The target is a pyridoxamine 5'-phosphate oxidase N-terminal domain-containing protein from Actinomycetota.

Target sequence: MSLDPQDPADIAAFVRQEGRAIVATVTPDGVPEAALVGITALDDGTLIFNVVPWARKLVNLKGNGRIAVVAGTVGPVSVQFEGPAVVTEGESAERYAAEFERLVPGSKSRYEGYEVVVVRPDWLRVYDVSHKPPLVVEARW

Starting minibinder sequence: SRKEEIEAKFEELKRMARKVGDEETLAFLQQMQAQFRKMPPALAPSVARALRRISRMLRRKLNQ

A model of the two together, with the target as the first chain:
Amino acid sequence: MSLDPQDPADIAAFVRQEGRAIVATVTPDGVPEAALVGITALDDGTLIFNVVPWARKLVNLKGNGRIAVVAGTVGPVSVQFEGPAVVTEGESAERYAAEFERLVPGSKSRYEGYEVVVVRPDWLRVYDVSHKPPLVVEARW
Amino acid sequence: SRKEEIEAKFEELKRMARKVGDEETLAFLQQMQAQFRKMPPALAPSVARALRRISRMLRRKLNQ
């Protein structure tokens, strides 16, 4: 049974199951940088992750708001995402932090000093090497 | 200066964290303060937001 990239809720459940993802941002000089983050997802496909307030990715996102995300580093299935990322503030940050705590219980006490980043993917690719040949399916959201 | 104000806020919040026995927050503040001293100025708003959030959390603990 394969993930359906046309179904954001299906993809979101996969992201929640993985719990961690690799995110890639670009420096002002165009250099790629990647990091492992704790991540969750809403059923509409919105991704949410936390970073320390001194993280280089915050500087990178200020200069270039596009982010790449990869979930699924252990099993035969991975999902690649691309889209805009927003470092949330004020009431928006409080709302998304609450969503993160709801979906990852116990996380709020660890992340009170963290910044909350929201990604709205507009492209993704499901890659499943359990098939022969590997299954590759793309979608635009 | 703004840097002096932020350093003073770090000291205030570390005292509050000690008072409520929140060792994890204390360690995080110490780490953030060390990073603040060498981070790009562009990240000062992120530090300020984090300190405000931590302040609210610690004040709630003090009032319990």

All structures and binding effects here are model predictions, and experiments could show something different.

Once M32->L is in the binder, predicted affinity is lower. In helix 2, leucine lies against target P53 and W54 just as methionine does. The difference appears in helix 3, where binder R53 loses its salt bridge to target E115 and its hold on target E112. The branched side chain may seat the binder a little differently, at a cost that a new hydrogen bond from binder S46 to E115 does not repay.

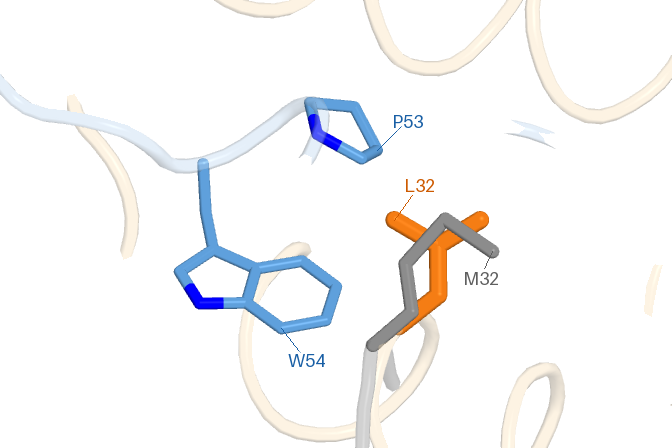
M32->L beside target P53 and W54, with the old side chain in gray, the new one in orange and target residues in blue. Here and below, any dashes link polar atoms that lie close in one sampled model; a bond that most other predictions lack is treated as absent in the text.

F28->M + R49->K, compared with the parent sequence, is predicted to reduce affinity sharply. In the parent, binder F28 rests on target W54, G113 and Y114, while binder R49 forms salt bridges with target E89 and E115. The variant cannot be placed reliably on the target. Methionine lacks a flat ring and lysine is less able to span neighboring carboxylates, so either substitution could be responsible.

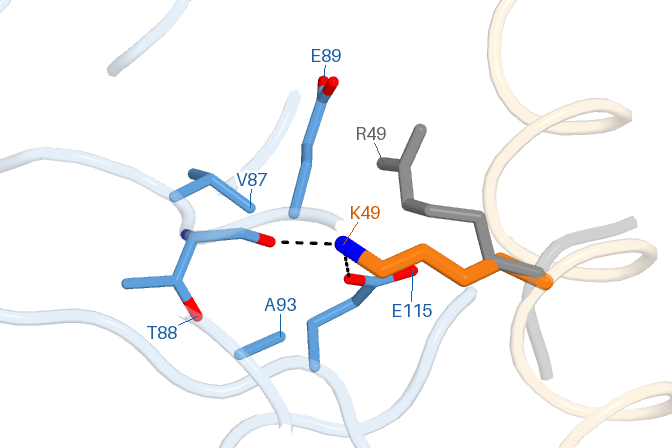
R49->K with target V87, T88, E89, A93 and E115.

Per the model, R53->Y probably lowers affinity a great deal. The binder's arginine, in helix 3, hydrogen-bonds to the backbone of target E112 and Y114 and pairs with the charge of E115. With tyrosine, no dependable binding mode emerges. A rigid, neutral ring presumably cannot replace a cation that donates hydrogen bonds in several directions.

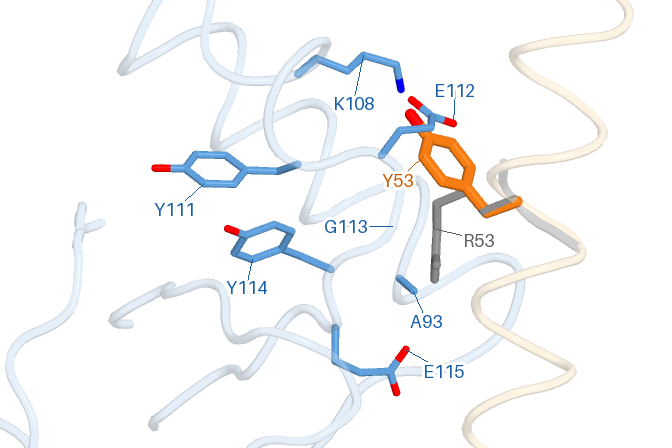
R53->Y laid onto the parent's pose, near target Y111, E112, G113, Y114 and E115.

The M57->H variant should bind about as well as the parent sequence. Both side chains lean on target E112 from late in helix 3, which suggests some tolerance at this edge of the interface. The parent keeps its methionine.

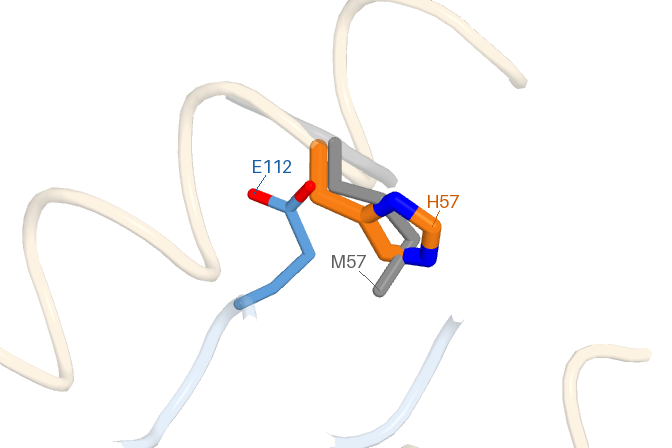
M57->H next to target E112.

The candidate Q31->W + R53->K is a large predicted regression. Binder Q31 normally lies against target W54, but the variant's placement is too uncertain to show new contacts. Lysine keeps the charge of binder R53 without its broad hydrogen-bonding head, a shortcoming that would fit the tyrosine result. The bulky tryptophan could equally be at fault.

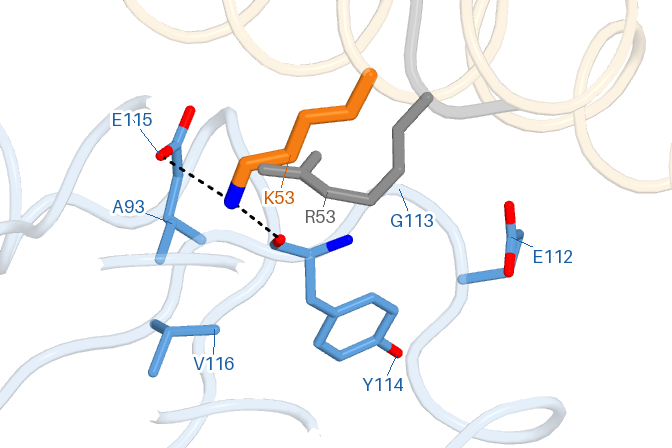
R53->K with target E112, G113, Y114 and E115.

With Q35->R + I54->V in the sequence, affinity is expected to fall. Arginine at binder position 35 keeps the glutamine's contact with target W54. Valine in helix 3, however, only grazes target E112 and G113, where isoleucine sits snugly. That looser fit is a plausible cause, though the substitutions are not tested separately.

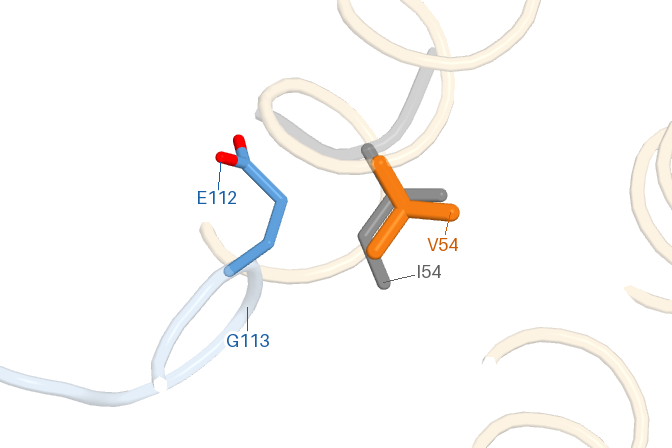
I54->V near target E112 and G113.

A50->S is predicted to enhance affinity relative to the parent sequence. Binder A50 faces target P53 and G113 from helix 3. Serine preserves that packing and adds a hydrogen bond to the G113 backbone, which is accessible because glycine has no side chain. The new bond likely outweighs the contacts that binder R53 loses with target E112. This candidate becomes the parent sequence.

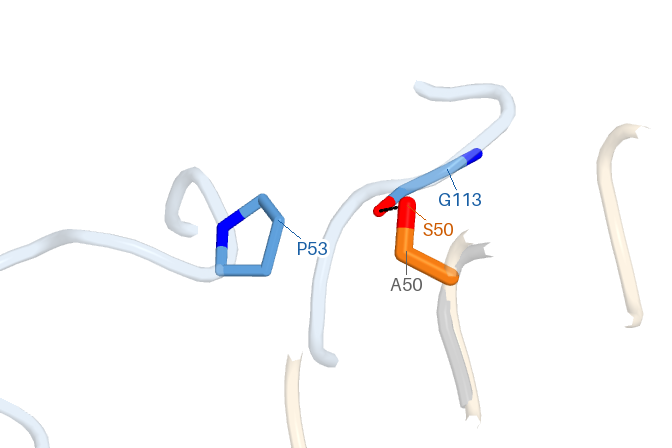
A50->S with target P53 and G113.

According to the model, F28->W + I54->F probably lowers affinity. The binder's tryptophan still meets target W54, G113 and Y114 but leaves target P53, while the new phenylalanine reaches target E112 as well as G113. Binder S50 and R53 trade their backbone hydrogen bonds with G113 for bonds with E112. Together, the larger rings seem to shift helix 3 along this target loop.

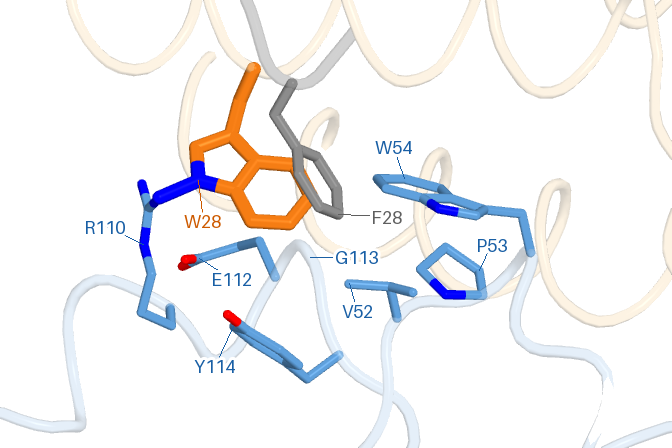
F28->W among target P53, W54, G113 and Y114.

The I54->P variant should bind far less tightly than the parent sequence. Binder I54 lies against target G113, and with proline in its place the model finds no convincing complex. Proline lacks the backbone NH that a helix needs, so it probably distorts the segment carrying binder S50 and R53.

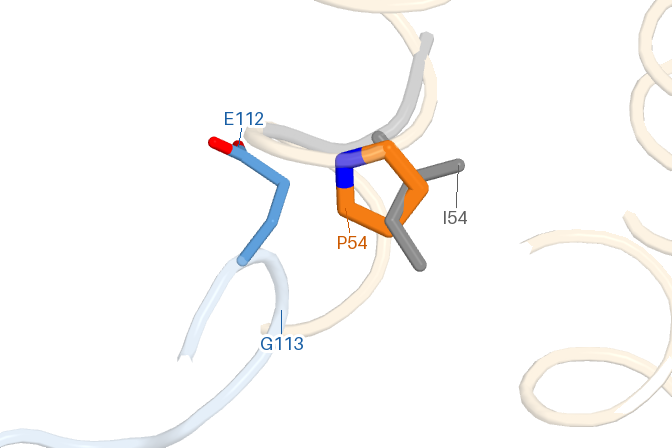
I54->P laid onto the parent's pose, beside target E112 and G113.

For E11->D, the prediction is essentially no change. This binder position is in helix 1 and has no lasting contact with the target as either residue. The shorter side chain keeps the same charge, and the parent stays as it is.

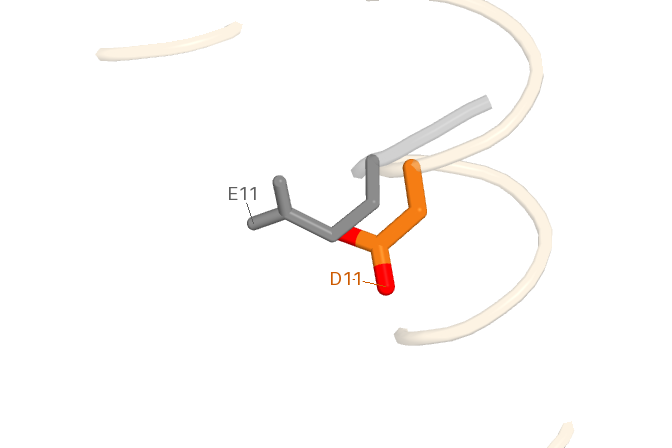
E11->D, with no target residue close enough to be drawn.

Once F28->Y + Q31->M is introduced, computed affinity is much lower. In the parent, both binder residues touch target W54, and F28 also fits against target P53, G113 and Y114. The variant has no trustworthy docked structure. Burying a tyrosine hydroxyl there may be costly, but the loss of the glutamine cannot be ruled out as the cause.

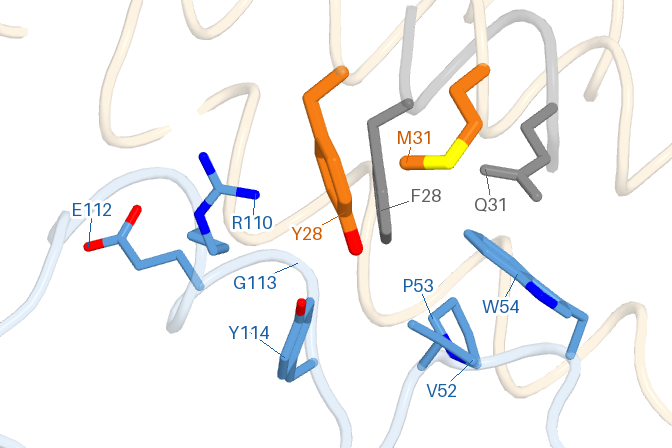
F28->Y + Q31->M near target P53, W54, G113 and Y114.

F10->I + M39->A, set against the parent sequence, is predicted to enhance affinity. Binder position 10, in helix 1, stays clear of the target, and alanine in the loop before helix 3 gives up the methionine's contact with target W54. Elsewhere, binder V47 takes over from M32 against target P53, and binder R53 returns from the target's G113 backbone to E112. The benefit may come from the helices settling differently, and neither substitution can be credited alone. Both pass into the new parent sequence.

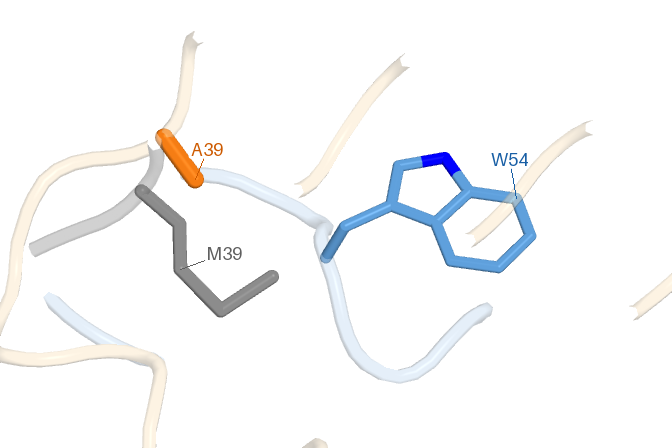
M39->A beside target W54.

Per the model, L13->A probably weakens binding. Neither residue at this helix 1 position engages the target, and binder S46 even gains a hydrogen bond to the backbone of target P53. The contacts do not explain the loss, though leucine may help hold the binder's helices together.

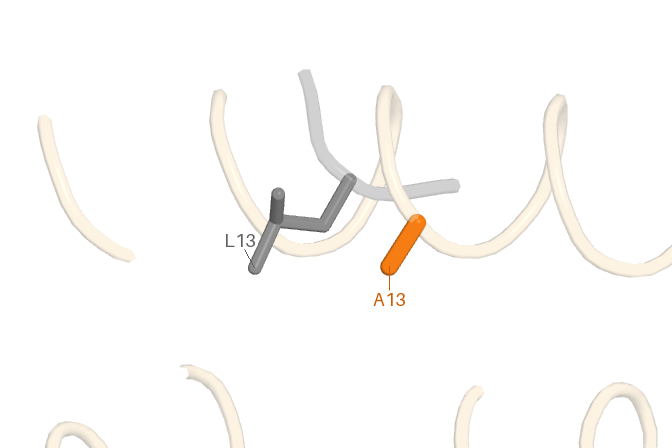
L13->A, with no target residue within drawing range.

The I54->H variant should bind much less tightly than the parent sequence. Histidine covers target E112 and G113 as isoleucine does, but the neighboring binder R53 lets go of E112 and bonds to the G113 backbone instead. That shift alone hardly explains so large a drop. Taken with the valine, phenylalanine and proline candidates, it suggests that the site prefers isoleucine's particular size and nonpolar shape.

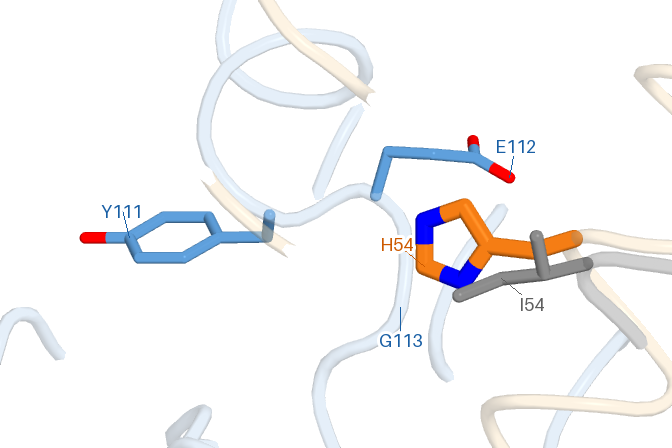
I54->H with target Y111, E112 and G113.

The candidate K3->A + A34->V is a predicted improvement on the parent sequence. These binder positions, in helices 1 and 2, make no sustained target contact before or after. Binder S46 gains a hydrogen bond to the backbone of target P53, while binder L43 leaves target V59 and binder V47 draws back from P53. The same bond appears in less favored candidates, so it cannot explain the gain by itself, and the effect seems indirect. Both substitutions are carried forward into the parent.

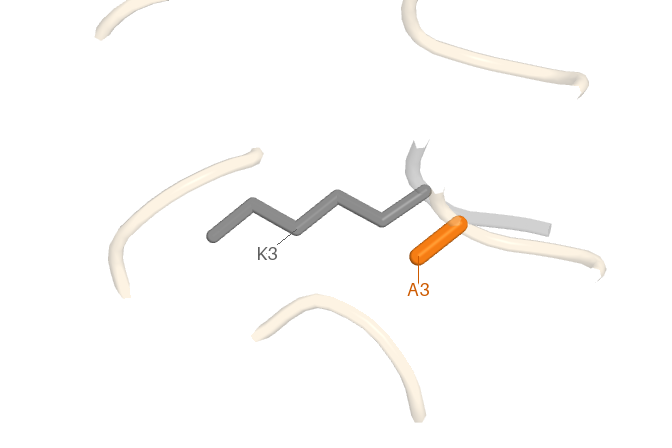
K3->A, with no target residue near enough to be shown.

With S46->V in place, affinity is expected to be lower. Valine in helix 3 still touches target P53 and E115, but it has no hydroxyl to bond with the P53 backbone. Binder T25 and F28 also lose target Y111, and binder A42 loses target V59. A small polar side chain here appears to help seat the wider interface.

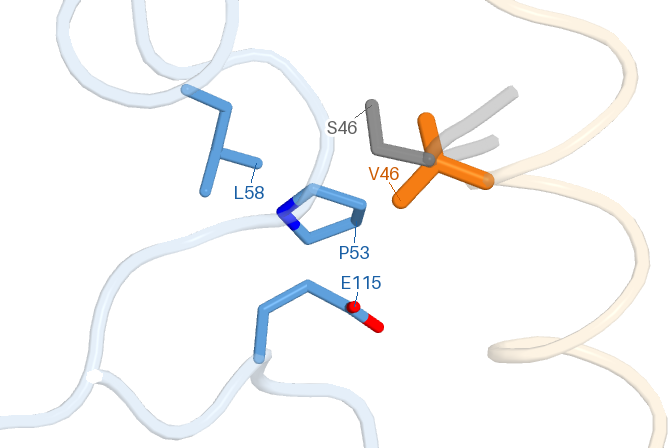
S46->V with target P53, L58 and E115.

Q35->D + V47->Y, compared with the parent sequence, is predicted to reduce affinity greatly. Aspartate keeps the glutamine's contact with target W54, and tyrosine reaches that same ring, whereas binder V47 only brushes target P53. Binder L43 gains target L58 and V59, but binder T25 and F28 come away from target Y111, and binder A42 from V59. The tyrosine may tilt the binder, or a negative charge may sit poorly against the tryptophan.

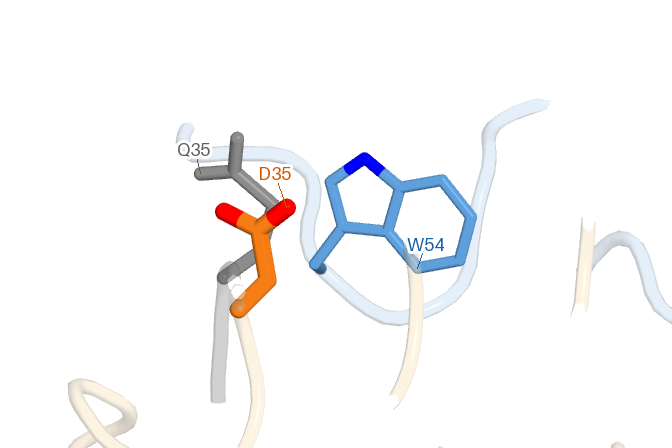
Q35->D beside target W54.

By the model's estimate, Q35->T + S50->V probably lowers affinity severely. In the parent, binder Q35 lies on target W54, and binder S50 nestles against target P53 and G113. The variant yields no reliable complex. Valine cannot make serine's hydrogen bond to G113 and may be too wide for a space that accepts alanine and serine, although the threonine could also contribute.

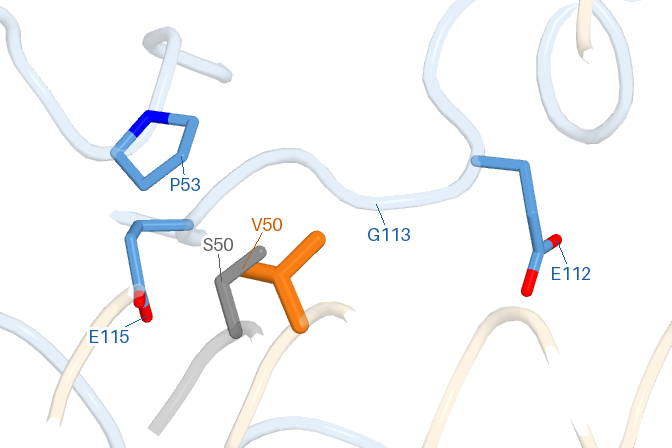
S50->V among target P53, E112, G113 and E115.

The best design overall carries K3->A + F10->I + A34->V + M39->A + A50->S. It is predicted to bind far better than the starting sequence, and its interface is modelled with confidence.

Final sequence: SRAEEIEAKIEELKRMARKVGDEETLAFLQQMQVQFRKAPPALAPSVARSLRRISRMLRRKLNQ

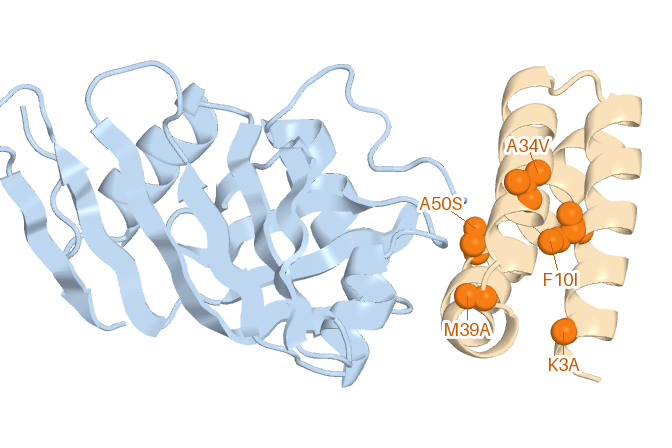
The final complex, with the target in pale blue, the binder in pale orange and the side chains that differ from the start as orange spheres.

The predictions favor a binder that covers target P53 and W54 while hydrogen-bonding to the loop around target G113. Binder F28 spans both regions, and binder Q31, M32, Q35 and L43 surround W54. Phenylalanine at 28 and glutamine at 31 and 35 are the safest choices, though their replacements appear only in paired substitutions. At 32, methionine is preferred to leucine.

Along helix 3, the model favors serines at binder positions 46 and 50, small enough to approach the backbone of target P53 and G113 and able to bond to it. It also favors arginines at binder 49 and 53, facing target E89 and E115, with the clearer evidence for R53, which also grips the backbone of target E112 and Y114. Binder position 54 does best with isoleucine, while 57 accepts methionine or histidine. At the margins, binder E24 pairs with target K108, binder T25 bonds to target Y111, and binder R60 pairs with target E112.

The predictions argue against valine in place of either serine, proline in helix 3, and rings at binder positions 53 and 54. Positions away from the target also deserve attention: trimming binder L13 is predicted to weaken binding, while substitutions that make no target contact of their own can improve it.